Designing an antibody Fv against a Tenacibaculum probable lipoprotein

The surface this antibody covers on its target, a probable lipoprotein from Tenacibaculum, is built of strands and loops that mix charged, polar and aromatic side chains. Nothing was tested at the bench: structures and binding outcomes alike are computed.

Target sequence: MRKMNRNIIYTLFVSVALFLMSCQETGDTSVVTTPTNLNANLSECLWAPFSQGANFTLSIDFSNNNVIVYNSNNETVDEGSWAFTDGKFVLTNLSGVLANYNGAWEIIEDRNVFFELQKEGVKINFEQDCNLN

Starting design: VH: EVQLQESGPSLVKPSQTLSLTCSVTGDSVTRGYWSWIRKFPGNKLEYMGYIDYSGDTFYHPSLKSRISITRDTSKNQHYLQLSSVTTEDTATYYCANLDDDYWGEGTLVTVSA VL: DIVLTQSPATLSVTPGDSVSLSCRASQSVYRGLHWYQQKSHESPRLLIKYARIQNSGIPSRFSGSGSGTDFTLSINSVETEDFGMYFCQQDGDEPQTFGGGTKLEIK

Structure prediction before any mutation:
Amino acid sequence: MRKMNRNIIYTLFVSVALFLMSCQETGDTSVVTTPTNLNANLSECLWAPFSQGANFTLSIDFSNNNVIVYNSNNETVDEGSWAFTDGKFVLTNLSGVLANYNGAWEIIEDRNVFFELQKEGVKINFEQDCNLN
Amino acid sequence: EVQLQESGPSLVKPSQTLSLTCSVTGDSVTRGYWSWIRKFPGNKLEYMGYIDYSGDTFYHPSLKSRISITRDTSKNQHYLQLSSVTTEDTATYYCANLDDDYWGEGTLVTVSA
Amino acid sequence: DIVLTQSPATLSVTPGDSVSLSCRASQSVYRGLHWYQQKSHESPRLLIKYARIQNSGIPSRFSGSGSGTDFTLSINSVETEDFGMYFCQQDGDEPQTFGGGTKLEIK
Repeated sequence: MRKMNRNIIYTLFVSVALFLMSCQETGDTSVVTTPTNLNANLSECLWAPFSQGANFTLSIDFSNNNVIVYNSNNETVDEGSWAFTDGKFVLTNLSGVLANYNGAWEIIEDRNVFFELQKEGVKINFEQDCNLN
Repeated sequence: EVQLQESGPSLVKPSQTLSLTCSVTGDSVTRGYWSWIRKFPGNKLEYMGYIDYSGDTFYHPSLKSRISITRDTSKNQHYLQLSSVTTEDTATYYCANLDDDYWGEGTLVTVSA
Repeated sequence: DIVLTQSPATLSVTPGDSVSLSCRASQSVYRGLHWYQQKSHESPRLLIKYARIQNSGIPSRFSGSGSGTDFTLSINSVETEDFGMYFCQQDGDEPQTFGGGTKLEIK
């Protein structure tokens, strides 16, 4: 995270591939939820991703179970899908700037205009931005 | 409930190595980022460095020649070693996980002849 | 290192007043600016993360704004429990840095 400054995505690559088994072995944590849907309305507006130690200049369209990722010039720089599976937010088929974010994420916070995901202790946040475009 | 507790000497002589232990309960030191922060007299906070989930470390450049952060996953502890201390290293030392807002109680370390 | 300059250094107020604390970064930290409270003999407590996101369990009277280099922590109707030190912290670039703090004290 902190050592991953401007290139956090690339630094996390190895950790995601090797950590599949330990994500569910944290024991009795109170942060685990099993929602069937987010309170956040993902079909409304775009969403800005951010995390500690990372600076994204991206906008994400989550409509229709898509993950369409735009840069600050409104160019598409990644595409993938999302789904709820077994109470987790699952990202798949990302091959561009967010390729390291594929996988099953625990939902830690879920507000109407903000949600936070966690996998292997690594967090990523999304805030609704209805002024992007 | 997650708890962090610093332990170690409260008085260290100049030129010695300061060694502190952070004991973690309720979460694993193999997850996320585990940091050391110190607060000098006058309320100045300094981020010293971390050890992450894979065991990789980051050190503040001003401390890089003197600092070591390590862990023992079987004891669920992480450690700070700061060598060649001077009176300017007198501070309250905290262990923390900033991402989850976990902080130890802090331990005052005085460096004095 | 990114320098965080907090102002004012001390802010004397009466309970019920609304206040704003400033934090300015020497270069852009984007949204990587966080606000902590530290009362006497206590550890810091995260109030606002990512400039504007209230941390879980924090009273609604605390709010944050700004991005880039200019950030503000607002406390609407200060309560007696709010007196203490307030620090901004950035993780938009390594090494992480803290501001010099603002002391909120009773008038």

Numbering is sequential along each chain. Antibody residues are marked heavy or light, and unmarked residues belong to the target. Each variant is compared with its parent, the best design so far.

1. Light Y50 in CDR-L2 lies against F50, S51, Q52 and N125, hydrogen bonding to N125 and the Q52 backbone; light S56 grazes E109 and R111. Is light Y50K + light S56R affinity-enhancing, affinity-reducing or affinity-neutral? Prediction: strongly affinity-reducing. No reliable pose emerges. Losing the well-connected ring is a plausible cause, but the replacements cannot be separated.

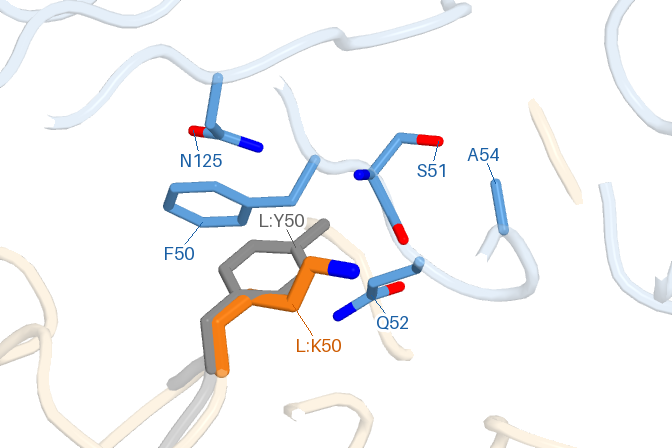
Light Y50K overlaid on the parent's pose near F50, Q52 and N125, with the old side chain gray, the new one orange and target residues blue. In every panel, a dashed line is a polar contact in that particular model; the text counts only contacts that most of the models share.

2. Light I53 in CDR-L2 rests on F114. Does light I53A improve binding over the parent? Prediction: no, binding declines sharply. The model cannot place the variant confidently. Alanine is probably too short to cover this aromatic patch.

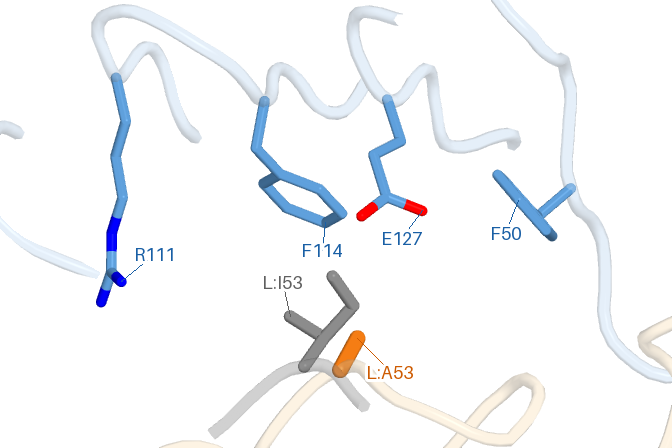
Light I53A with F50, R111, F114 and E127.

3. Light D91 in CDR-L3 sits against Q52. Should we expect light D91V to improve the binder? Prediction: yes, greatly, and it becomes the parent. The valine makes no lasting target contact, but the pose shifts: light Y30 reaches F56 and T57, and light S56 hydrogen bonds to E109, while salt bridges to R2 and E109 disappear. Removing a partly buried charge may help, though the contacts leave the gain unexplained.

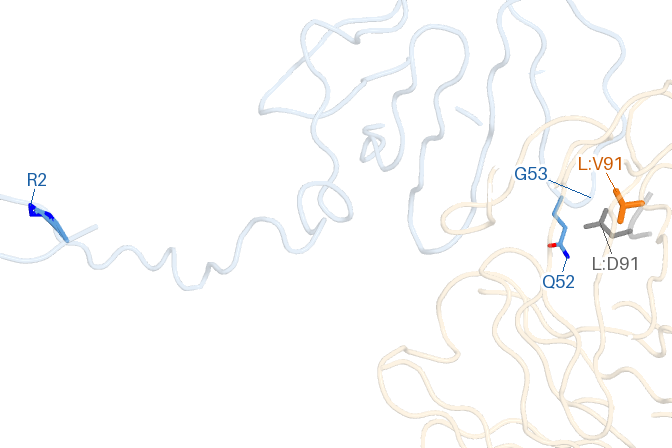
Light D91V with R2, Q52 and G53.

4. Heavy Y53 in CDR-H2 contacts V122, and framework residue light K49 forms a salt bridge with E116. Would heavy Y53F + light K49Y be a gain or a loss? Prediction: a large loss. In a different pose, the phenylalanine meets N100, Y101 and V122, while the new tyrosine only skims Q52, E109 and E116. The missing salt bridge may matter, though either replacement could be responsible.

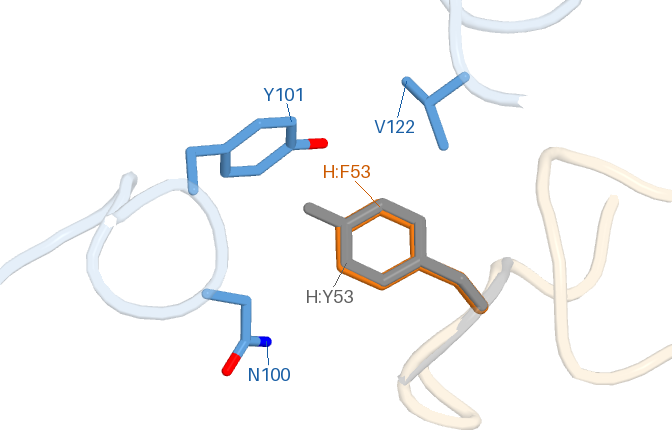
Heavy Y53F near N100, Y101 and V122, with the parent overlaid on the new pose.

5. Light Y30 in CDR-L1 covers F56 and T57, and light G92 in CDR-L3 hydrogen bonds through its backbone to N55. How does light Y30V + light G92K alter recognition? Prediction: recognition worsens. The valine touches F50 instead, and the lysine hydrogen bonds to N55. Giving up the ring's coverage may hurt, but its share of the effect is unknown.

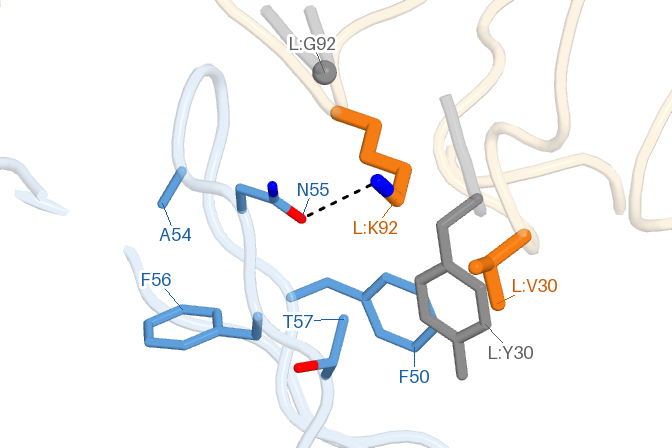
Light Y30V + light G92K with F50, N55, F56 and T57.

6. Heavy G32 in CDR-H1 shares a backbone hydrogen bond with E120, and the backbone of light Q54 in CDR-L2 bonds to R111. Does heavy G32H + light Q54E enhance affinity, reduce it or leave it alone? Prediction: affinity is greatly reduced. The R111 bond survives, but the histidine loses E120 and merely brushes G121. Its bulk may disrupt a close backbone approach, although the glutamate could also contribute.

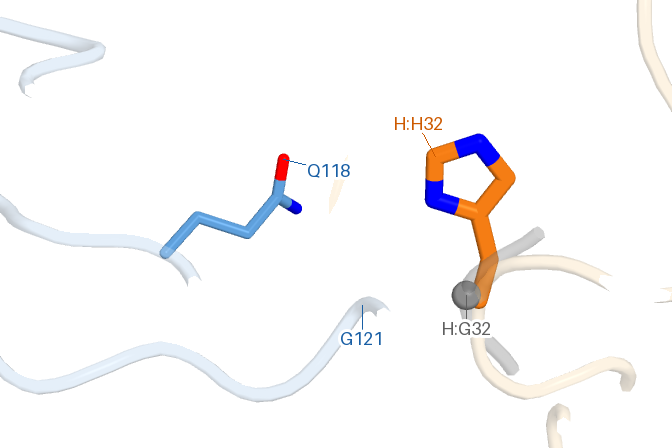
Heavy G32H near Q118 and G121, with the parent overlaid on the new pose.

7. Heavy D100 in CDR-H3 forms a salt bridge with K123. Does heavy D100K bind better than the parent? Prediction: no, far worse. No dependable pose is found. Reversing the charge presumably turns attraction to K123 into repulsion.

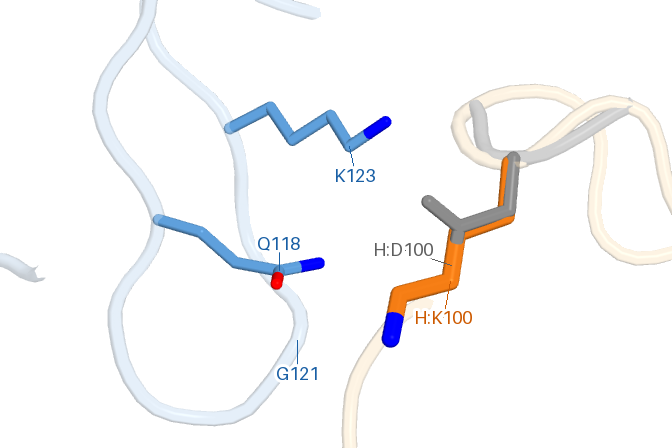
Heavy D100K overlaid on the parent's pose near Q118, G121 and K123.

8. Light R52 in CDR-L2 forms a salt bridge with E127. If we introduce light R52S, should the binder improve? Prediction: no, expect a decline. Serine hydrogen bonds to E127, but the pose shifts and light Y30 leaves F56 and T57. A neutral hydroxyl seems a poor substitute for the charge pair.

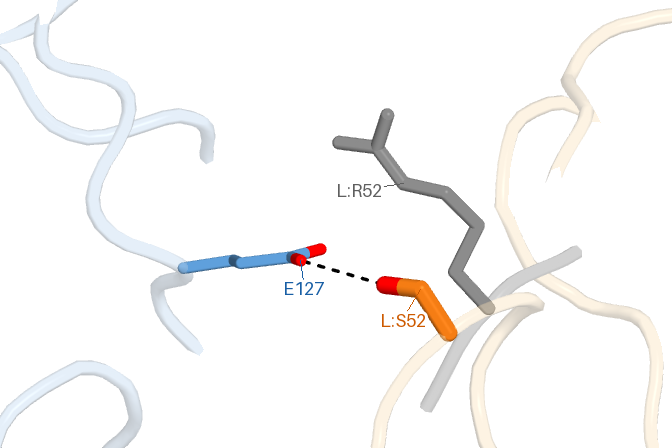
Light R52S with E127.

9. Heavy R31 in CDR-H1 lies along E120 and G121. Would heavy R31K be a gain or a loss? Prediction: neither one, so the parent stays. Lysine keeps the E120 contact, though not G121. Either long, positive side chain apparently suits this acidic loop.

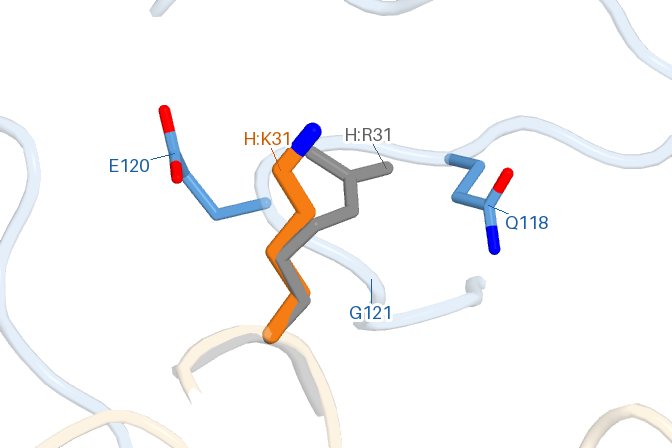
Heavy R31K with Q118, E120 and G121.

10. Heavy Y33 in CDR-H1 touches both Q52 and V122. What does heavy Y33L do to recognition? Prediction: recognition worsens. Leucine hardly reaches Q52 and loses V122, suggesting that a greasy side chain needs the ring's length and shape to span the two.

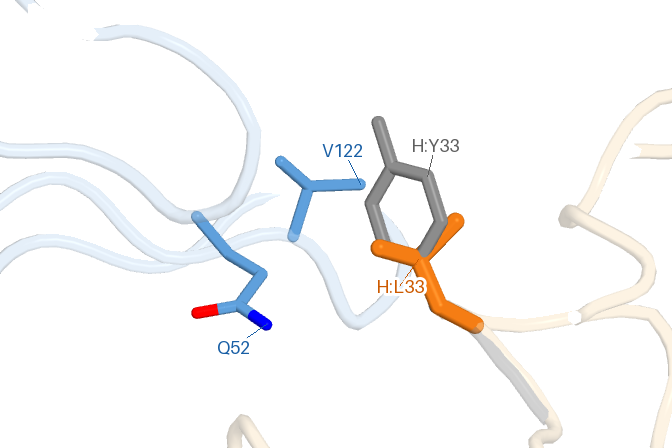
Heavy Y33L with Q52 and V122.

11. Light Y30 still covers F56 and T57 in the parent. How would you categorise the effect of light Y30D on affinity? Prediction: strongly affinity-reducing. Aspartate makes only glancing contact with N55, and new contacts elsewhere in the shifted pose do not compensate. A short, charged side chain probably suits this partly aromatic surface poorly.

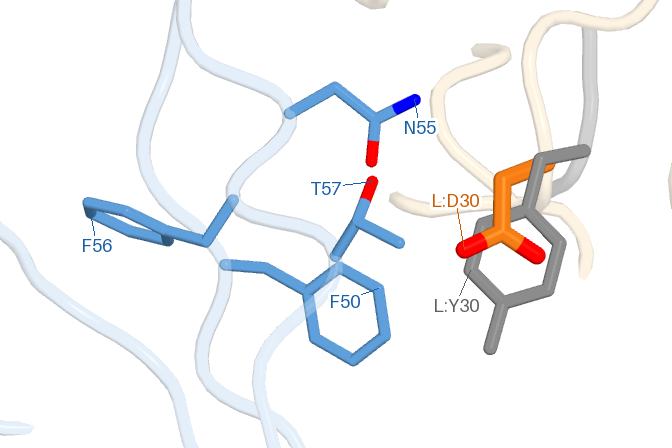
Light Y30D with F50, N55, F56 and T57.

12. Heavy Y33 remains in contact with Q52 and V122. Is binding improved by heavy Y33S? Prediction: no, binding declines. Serine holds no persistent contact with the target. Together with the leucine result, this suggests that neither a hydroxyl nor hydrophobicity alone replaces the tyrosine.

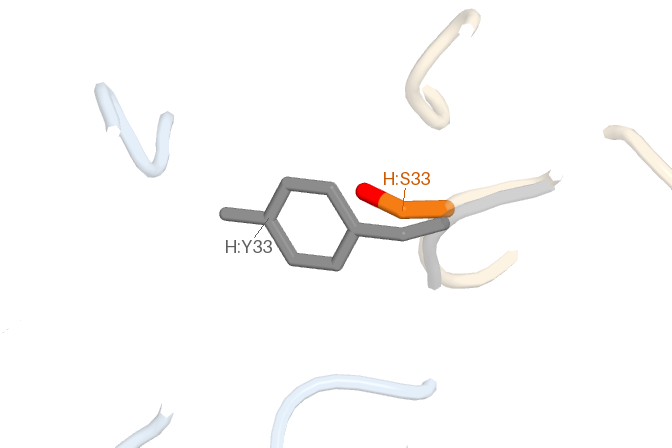
Heavy Y33S with the parent overlaid on the new pose and no target residue near enough to draw.

13. Light I53 now rests on F50 as well as F114. Should we expect improvement from light I53W? Prediction: yes, and the replacement is carried forward. Tryptophan spreads over R111, V113, F114 and E127 and hydrogen bonds to E127, while heavy R31 gains a salt bridge with E120. The broad ring and its NH donor likely fill a site that alanine left bare.

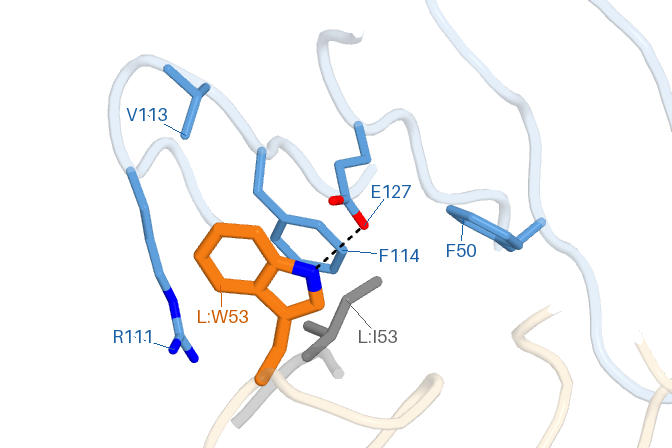
Light I53W with F50, R111, V113, F114 and E127.

14. Light Y50 lies against F50, S51 and N125 and hydrogen bonds to the Q52 backbone. Would light Y50S be a gain or a loss? Prediction: a loss. Serine retains only F50, and new heavy-chain bonds to K3 do not make up the difference. The ring probably both supplies packing and carries the hydroxyl out to Q52.

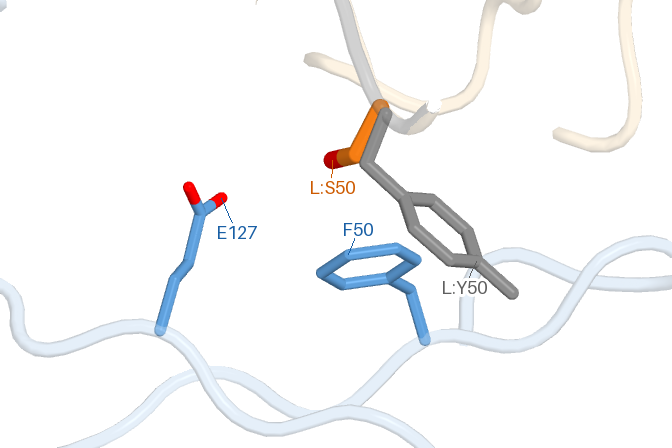
Light Y50S near F50 and E127, with the parent overlaid on the new pose.

15. Light K49 pairs with E109 and E116 and touches F114, close to the like-charged R111; light N55 in CDR-L2 grazes R111. How does light K49G + light N55P alter recognition? Prediction: recognition worsens greatly. Glycine loses hold of the target, and proline still only grazes R111. The lost salt bridges are a likely cause, but proline may also distort the loop.

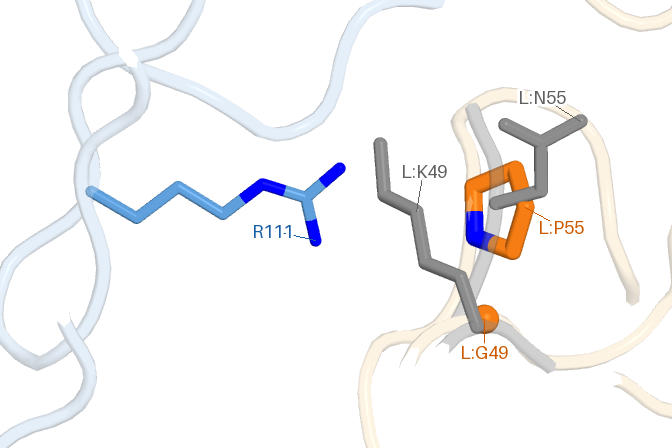
Light K49G + light N55P near R111, with the parent overlaid on the new pose.

16. Heavy D99 in CDR-H3 leans on K123 and bonds to it through the backbone; light W53 covers R111, V113, F114 and E127. Is heavy D99S + light W53V affinity-enhancing, affinity-reducing or affinity-neutral? Prediction: strongly affinity-reducing. Serine scarcely meets K123, and valine keeps only F114. This fits a need for bulk at light 53, although both replacements shed contacts.

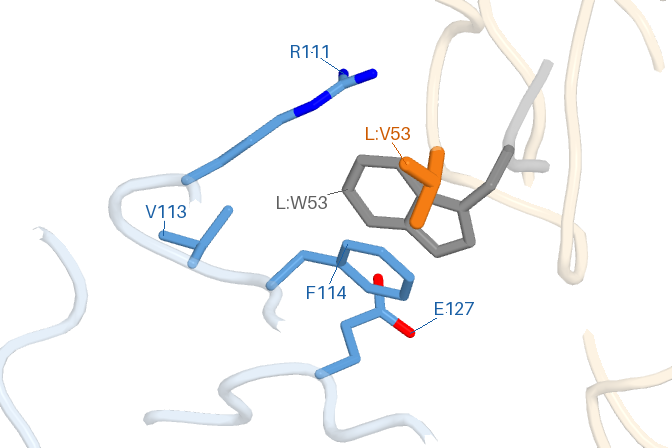
Light W53V with R111, V113, F114 and E127.

17. In CDR-L3, light G92 shares a backbone hydrogen bond with N55, and light P95 has no regular target contact. Does light G92N + light P95S improve binding? Prediction: yes, and both replacements are kept. Asparagine preserves the bond and also packs against N55, while serine stays clear of the target. Light V91 and light E94 gain backbone bonds with A54 and G53, respectively, and light H34 bonds to Q52. The loop appears to fit more closely, but neither replacement can be credited alone.

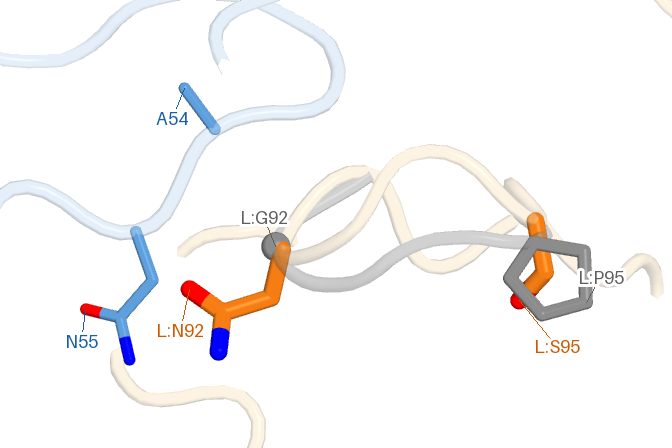
Light G92N + light P95S near A54 and N55, with the parent overlaid on the new pose.

The best design overall carries light I53W + light D91V + light G92N + light P95S. It is predicted to bind far better than the starting design, with a confidently modelled interface.

Final design: VH: EVQLQESGPSLVKPSQTLSLTCSVTGDSVTRGYWSWIRKFPGNKLEYMGYIDYSGDTFYHPSLKSRISITRDTSKNQHYLQLSSVTTEDTATYYCANLDDDYWGEGTLVTVSA VL: DIVLTQSPATLSVTPGDSVSLSCRASQSVYRGLHWYQQKSHESPRLLIKYARWQNSGIPSRFSGSGSGTDFTLSINSVETEDFGMYFCQQVNDESQTFGGGTKLEIK

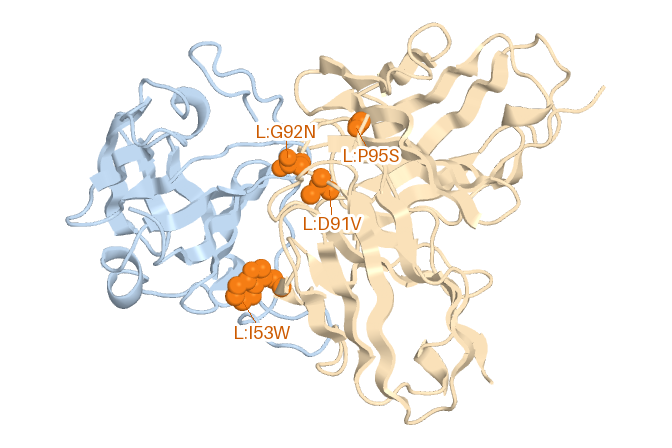
The whole final complex, with the target pale blue, the binder pale orange and side chains that differ from the start as orange spheres.

What does this target want from a binder? The predictions favor large aromatic side chains: tryptophan at light 53 over R111, V113, F114 and E127, and tyrosine at light 50 against F50, S51 and N125. Tyrosines at light 30 and heavy 33 also beat the smaller residues tried, though neither is among the final design's main contacts.

They favor complementary charges too: an acid at heavy 100 for K123, arginine at light 52 for E127, and arginine or lysine at heavy 31 for E120. Lysine at light 49, facing E109 and E116, looks useful but was never replaced alone. In the final model, light R31 also pairs with E127, and heavy D52 and heavy D56 with K3, all untested by replacement.

Along the loop from Q52 to N55, the predictions favor close backbone pairing with CDR-L3, with valine rather than aspartate at light 91, and asparagine at light 92 together with serine at light 95. They argue against shrinking the aromatic residues, placing an acid at light 30, removing the positive charge at light 52, or facing K123 with a lysine at heavy 100.